Client: How does a binder grip a site where exposed aromatic and aliphatic side chains lie among charges of both signs? My target is a Pleckstrin Homology (PH) domain-containing protein from Flavobacteriaceae.

Its sequence is: MRKTVEFIEDRIKWRASQHNLPNKNTFLFENLTDEVKMKYLNHFDEKDSGKIILLFTDSKNNWTALGTKRIIGYDGTKLNSVKLDSIEDVDSKNRKEYFEKAEAGETKLKKIKKRNERELLVTEFDGKETIFITKKGSDLFSLWNIMIMITRLNK

My starting minibinder, 74 residues long, is: QSGEDMSPLEILLGRARNILEKMLDEKDPAKKERLMKEMAFIQKSAAENPEPGKDEVRAQLAKVFAEFEKLANQ

The predicted pose of the binder on its target:
């Protein structure tokens, strides 16, 4: 059963508040000034993306916008866009890589701190993989958790 | 901005919470088995971690592990 735009918006906002969002680098899009919003709006078609709820930024002009129908982001080289209802799985990229090495017995826990997790790996049902960028650390884990919720809501 | 870096146990906690979230409504036995393997690795990694002064993080990990085990045994 497909959920309404308002329901998805409310769930995103509720989960974001539990992650102490907004913060210095991640914003509720509706709270941004019109000037700031205009920097991003030409990348969105609201009919296609839905209402944009969250904007994750970093210090290097990478960004990820979470809308009610799409996740859209700039990774430093190109614009990426994925429909939320096409997503099979979400991981941090470093978690997948770390788990594979650990199963092979190659990695110790104390190396985790050197892995500044900032890349969300989104896999669609057709196997297509896309990377979205956040500020390292807690912002990635917040987006990752929110995206897991969204995939559960779409099942 | 020093408060933004996560310690090794905090990273494991974040991963454990997300694995628990994936398990909540998962119905596919193959996907459930993969999540169980991932959580087992997190449990091993946390148990092997010598990091001092993280009693609250370890308590939160224990709660996640207990809830995950409850779901895995349904």

Consultant: It has to cover the greasy surface while finding partners for nearby charges. Every structure and change in binding we discuss is computed, not measured.

Client: Binder Glu21 forms salt bridges with target Arg15 and Arg152, while binder Phe41 rests against target Tyr98, Phe99 and Ala102. Would E21A with F41L bind any differently?

Consultant: Yes, far more weakly, by prediction. No reliable bound arrangement emerges. Losing the salt bridges is a plausible cause, but the two mutations cannot be separated.

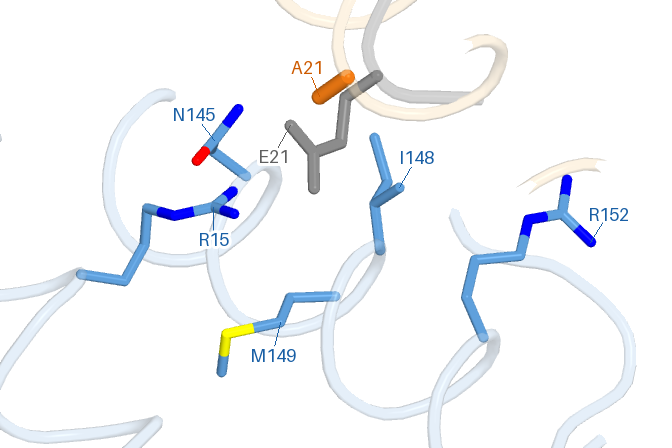
E21A, with the old side chain gray and the new one orange, beside target Arg15, Ile148 and Arg152 in blue. Throughout, dashed lines are the polar contacts of just the one model drawn; the text counts only contacts that most of the models share.

Client: Binder Ile11 lies against target Ile112, and binder Ser45 grazes target Tyr98. Any binding benefit from I11T with S45A?

Consultant: Yes, a predicted benefit, so both enter the parent sequence, the design on which later steps build. Thr11 brushes target Phe141, and Ala45 brushes target Thr107 and Leu109. The binder's N-terminal loop trades salt bridges with target Lys135 and Lys136 for hydrogen bonds to Ser138. That rearrangement may help, as may alanine's preference for helices, but neither mutation earns the credit alone.

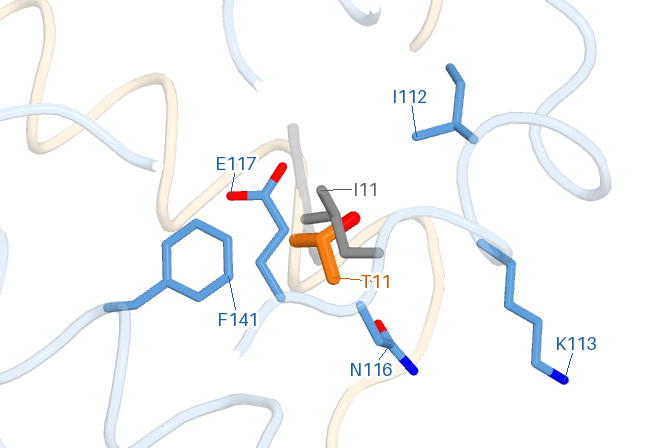
I11T near target Ile112, Lys113 and Phe141.

Client: Binder Glu4 now has no steady partner, and Thr11 only skims target Phe141. Before I order E4D with T11Y, does the pair hurt binding?

Consultant: Yes, predicted binding suffers badly. Tyr11 hydrogen-bonds to target Asp91 and meets Arg95, Phe99 and Trp144, while Asp4 makes a backbone hydrogen bond with target Ser138. The binder shifts, perhaps to accommodate the large ring, though either mutation could be responsible.

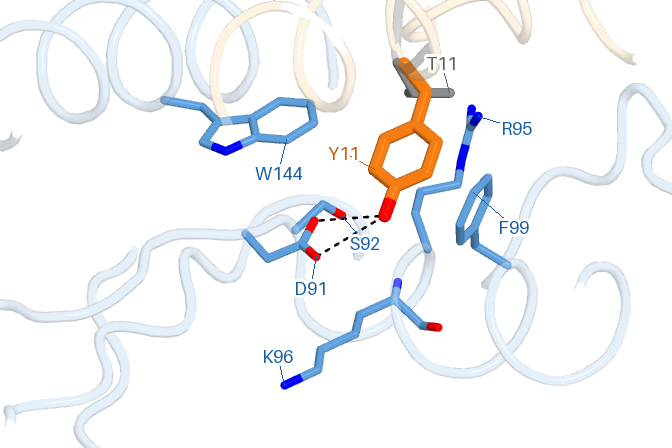
T11Y among target Asp91, Arg95, Phe99 and Trp144, with the old binder laid onto the new pose.

Client: Binder Asn18 hydrogen-bonds to target Asn145 and nestles against Trp144 and Ile148; binder Asn49 touches target Leu109. Would N18T with N49Q compromise the hold?

Consultant: Yes, severely, in the prediction, which finds no convincing placement for the binder. Threonine branches close to the backbone and may not reproduce asparagine's hydrogen bond, although N49Q could contribute.

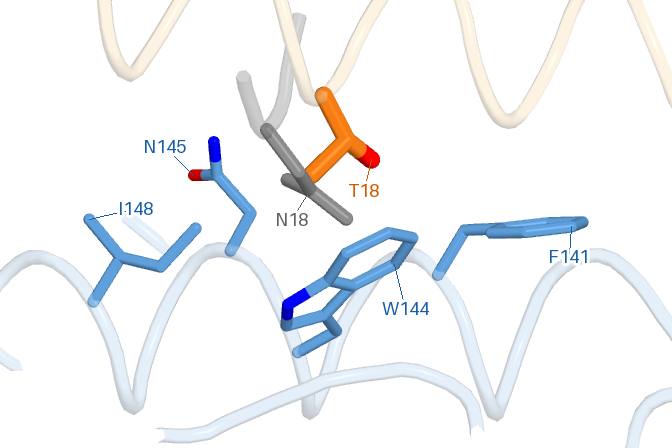
N18T beside target Trp144, Asn145 and Ile148.

Client: Would E4D alone, at that unpartnered binder loop position, bind any differently from the parent sequence?

Consultant: Yes, it is predicted to bind far more weakly, with no trustworthy complex. The contacts do not explain this. It also means Tyr11 need not have caused the earlier loss.

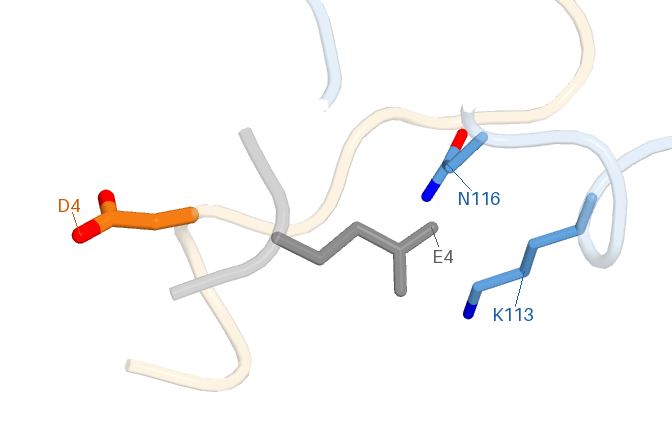
E4D laid onto the earlier design's pose, near target Lys113 and Asn116.

Client: Binder Ala59, in the third helix, has no lasting contact with the target. Any benefit from A59K?

Consultant: No predicted benefit, no harm. Lysine finds no partner either, probably because it sits away from the interface. The parent sequence keeps alanine.

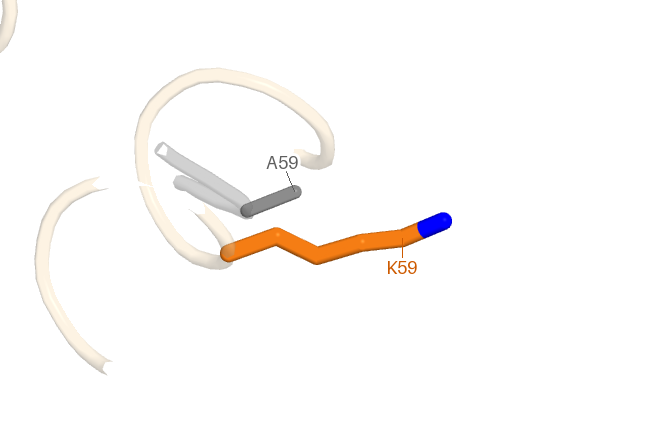
A59K, with no target residue close enough to draw.

Client: Binder Leu24 leans on target Arg152. Before L24K goes on the order sheet, does it hurt?

Consultant: Yes, modelled binding suffers. Lys24 still reaches Arg152 but sets one positive charge beside another, and binder Asp25 loses its salt bridge to that arginine. Repulsion is the likely explanation.

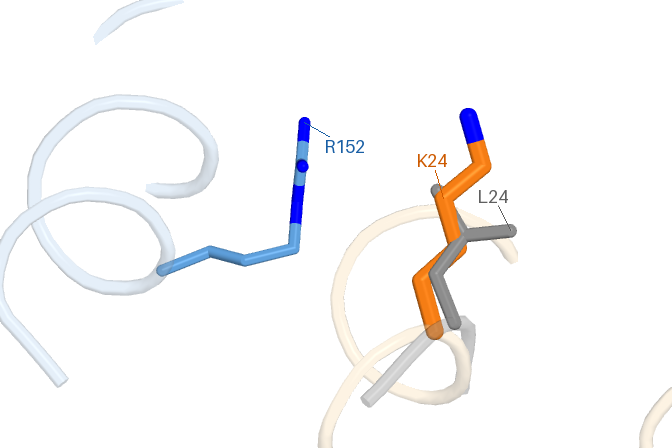
L24K beside target Arg152.

Client: Binder Glu38, in the second helix, touches target Phe99. Would E38F loosen the grip?

Consultant: Yes, the expected loss is large. Phe38 contacts target Arg95, Tyr98 and Phe99, but the binder shifts. The ring may gain its local packing at the expense of the overall fit.

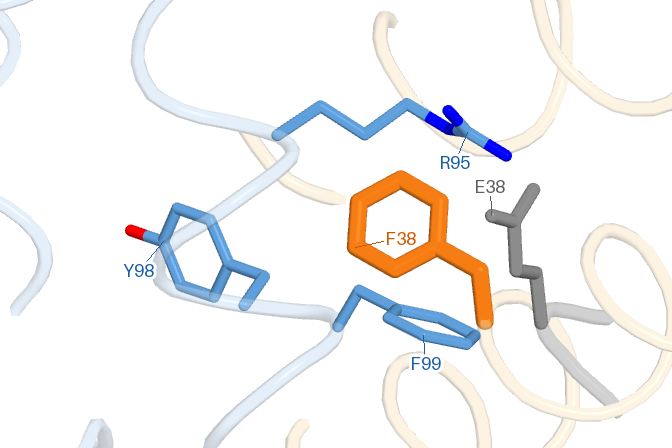
E38F with target Arg95, Tyr98 and Phe99.

Client: Binder Glu21 still bridges target Arg15 and Arg152, and binder Phe41 covers the patch around target Phe99. Would E21R with F41V change binding?

Consultant: Yes, computed binding is far weaker, without a dependable bound position. Arginine would face two positive target residues, so repulsion is plausible, though the smaller Val41 may also matter.

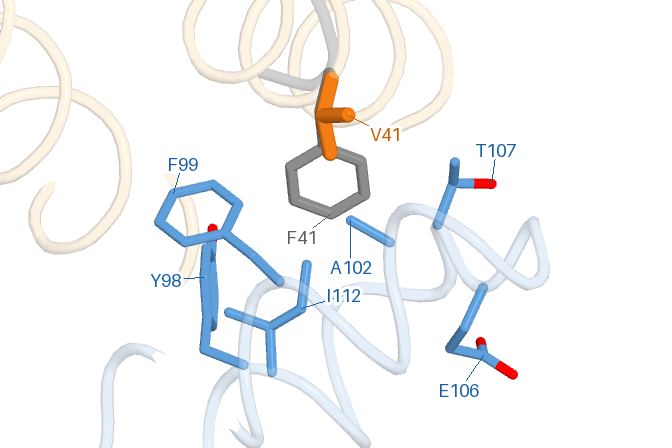
F41V laid onto the earlier design's pose, near target Tyr98, Phe99 and Ala102.

Client: Binder Lys22 pairs with target Asp89 and Asp91, hydrogen-bonds to the Val90 backbone and touches Ile148. Any benefit from K22R, together with E4D in the loop?

Consultant: None. The pair is a large predicted liability. The binder moves, Arg22 holds no steady contact, Asp4 meets target Lys136, and binder Lys31 loses its bridge to target Glu88. Arginine may fit the lysine's site poorly, but E4D alone is already damaging in this parent sequence.

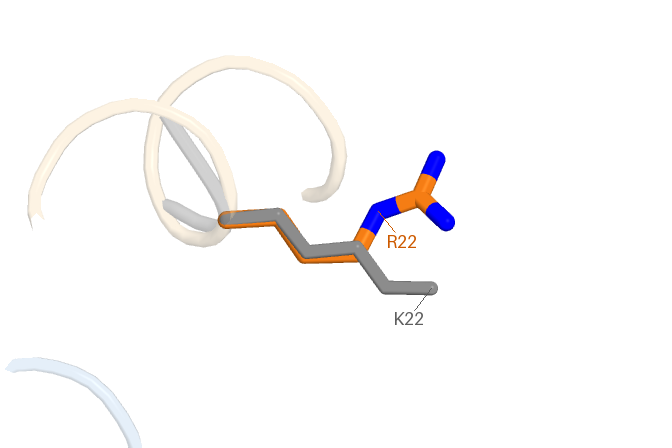
K22R with the old binder laid onto the new pose and no target residue near enough to draw.

Client: The binder's own Arg15 lies against target Tyr98, Phe141 and Trp144 and pairs with Glu117. Before I order R15E, does it hurt binding?

Consultant: No, it is actually predicted to help, and it joins the parent sequence. Glu15 keeps the contacts with Phe141 and Trp144, touches target Arg95 and forms a salt bridge with target Arg115. The binder shifts, bringing its Pro8, Thr11 and Leu12 onto target Ile112. These gains presumably outweigh the like charge of nearby Glu117 and the loss of binder Asp5's hydrogen bonds to target Ser138.

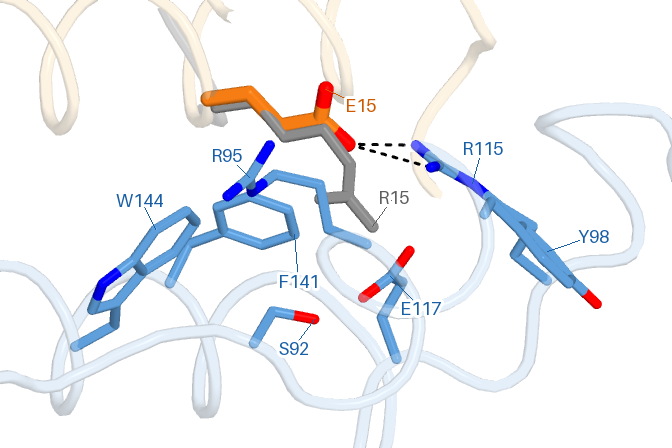
R15E among target Arg95, Arg115, Glu117, Phe141 and Trp144.

Client: Binder Glu4 now touches target Lys135, and binder Phe41 sits on target Phe99 and Ala102. Would E4F with F41D compromise the hold?

Consultant: Unlikely; the modelled hold stays about the same, and neither is kept. Phe4 lies along target Arg115, Glu117, Lys136 and Gly137, while Asp41 retains only Phe99. Either the ring at position 41 is dispensable here, or the new loop contacts offset its loss.

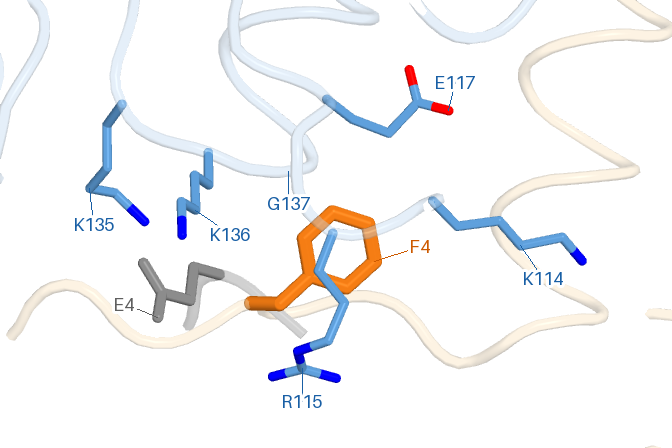
E4F near target Arg115, Glu117, Lys136 and Gly137.

Client: Binder Thr11 contacts target Ile112 and Phe141, with Glu4 still on target Lys135. Would E4D with T11V bind any differently?

Consultant: No, essentially no differently in the prediction, so the parent sequence stands. Asp4 moves to target Lys136, and Val11 keeps Ile112 but not Phe141. Valine resembles threonine in shape, suggesting that the hydroxyl is not essential.

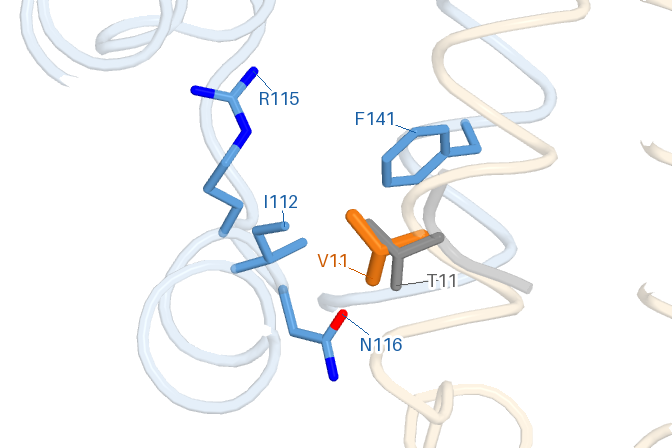
T11V beside target Ile112 and Phe141.

Client: Binder Met6 lies across target Gly137, Ser138 and Phe141, while binder Lys37 just reaches target Phe99 and Glu103. Any benefit from M6S with K37M?

Consultant: None. This step is a major predicted liability and yields no credible docking. Serine probably cannot cover the surface that methionine does, although K37M may share the blame.

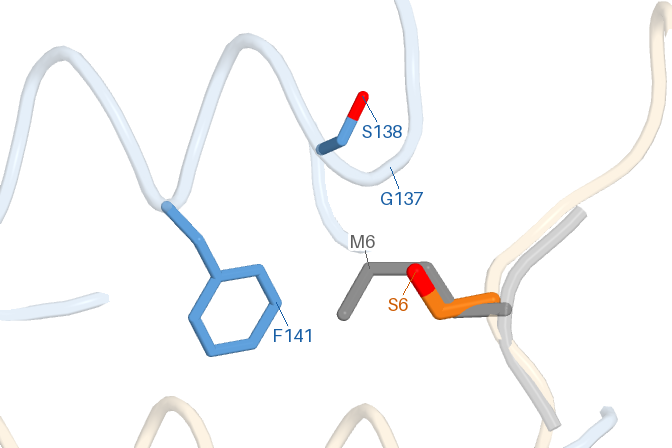
M6S laid onto the earlier design's pose, near target Gly137, Ser138 and Phe141.

Client: Binder Asn18 hydrogen-bonds to target Asn145, and binder Glu38 now pairs with target Arg95. Before I list N18H with E38Q, does binding suffer?

Consultant: Yes, it is predicted to. His18 contacts target Phe141, Trp144, Asn145 and Ile148 but lacks the hydrogen bond, and Gln38 replaces the salt bridge with a hydrogen bond to Arg95. Either change in polar pairing could explain the loss.

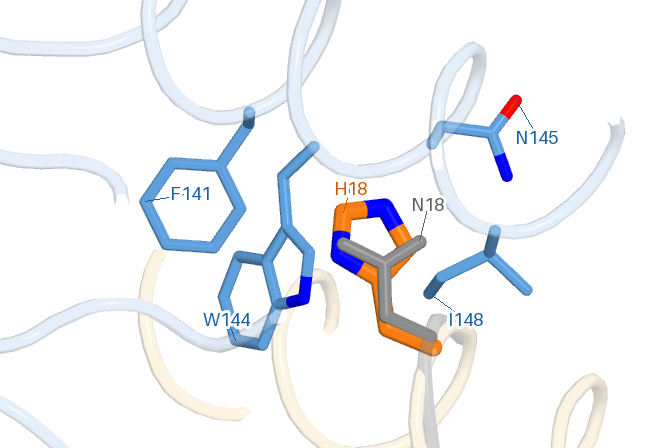
N18H among target Phe141, Trp144, Asn145 and Ile148.

Client: Binder Asp25 forms a salt bridge with target Arg152. Would D25E compromise the hold?

Consultant: Unlikely; the computed hold is much the same, and Asp25 stays. Glu25 touches Arg152 without the bridge, while the backbone of binder Glu21 gains a hydrogen bond to that arginine, which may compensate.

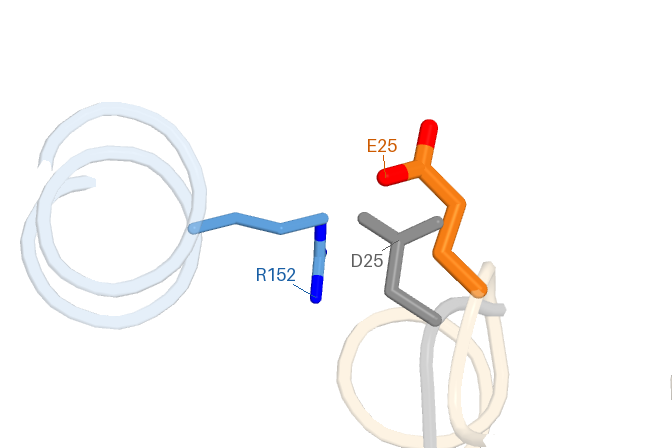
D25E beside target Arg152.

Client: With binder Glu4 resting on target Lys135, would E4D alone make a difference to the current parent sequence?

Consultant: No, essentially none is predicted, and it is not adopted. Asp4 only grazes target Lys136. The same mutation is very costly before R15E, so its effect depends on the surrounding design, perhaps on how the first helix is seated.

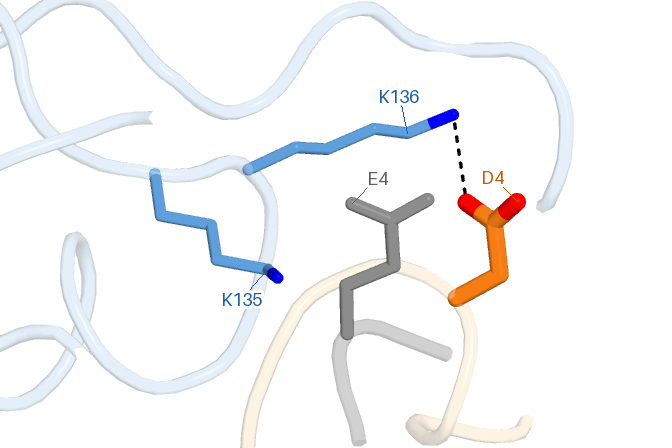
E4D near target Lys135 and Lys136.

Client: Binder Lys22 still engages target Asp89, the Val90 backbone and Ile148. Any benefit from K22G?

Consultant: None. It is a serious liability in the prediction. Gly22 scarcely reaches Ile148, and both polar links vanish. This step isolates position 22, and the loss probably reflects those missing contacts, possibly along with glycine's tendency to destabilize helices.

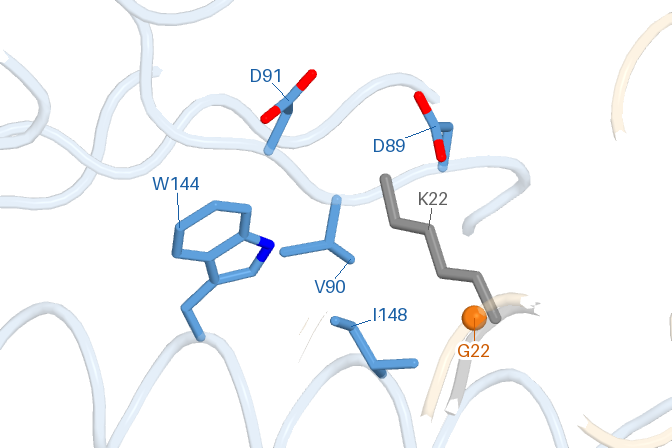
K22G near target Asp89, Val90 and Ile148.

Client: Binder Gly3 skims target Ser138, and binder Glu21 bridges target Arg15 and Arg152. Before I order G3D with E21D, does the pair hurt?

Consultant: No, it is predicted to be essentially neutral, and it is not carried forward. Asp3 brushes target Lys135. Asp21 gives up Arg152 but keeps the bridge to target Arg15 and hydrogen-bonds to target Asn145, so a shorter acid seems able to serve.

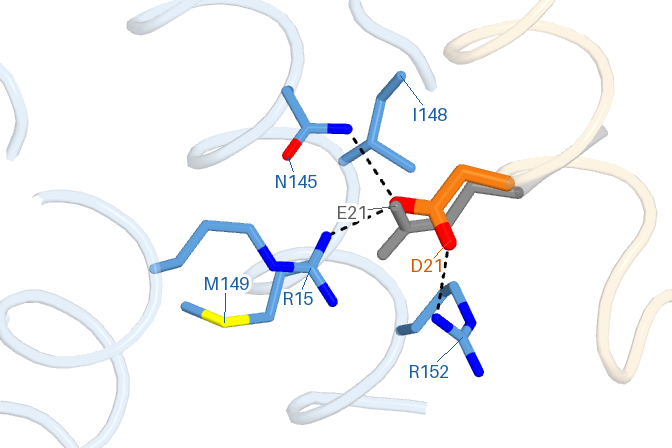
E21D near target Arg15, Asn145 and Arg152.

Client: Which design comes out best overall?

Consultant: The one carrying I11T, R15E and S45A, predicted to bind far better than the start, with a confidently modelled interface.

Its sequence is: QSGEDMSPLETLLGEARNILEKMLDEKDPAKKERLMKEMAFIQKAAAENPEPGKDEVRAQLAKVFAEFEKLANQ

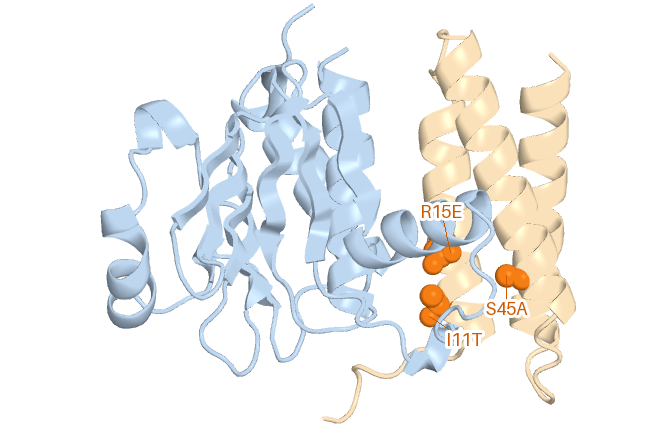
The whole final complex, with the target pale blue, the binder pale orange, and the I11T, R15E and S45A side chains as orange spheres.

Client: So what does this target want from a binder?

Consultant: The predictions favor a first helix lying along target Ile112, Phe141, Trp144 and Ile148, with charges matched to the surrounding residues. The clearest evidence supports binder Glu15, facing target Arg115, and binder Lys22, facing target Asp89 and Val90.

Paired mutations suggest, less firmly, an acid at binder position 21 for target Arg15, asparagine at 18 for target Asn145, methionine at 6 over target Phe141, and a compact residue at 11, with alanine at 45. Glutamate at binder position 38, near target Arg95, fares better than the alternatives tried.

The predictions argue against positive charge beside target Arg152, an aromatic ring at binder position 38, and removing the side chain at 22. They tolerate changes at binder position 4 only in designs that already carry Glu15.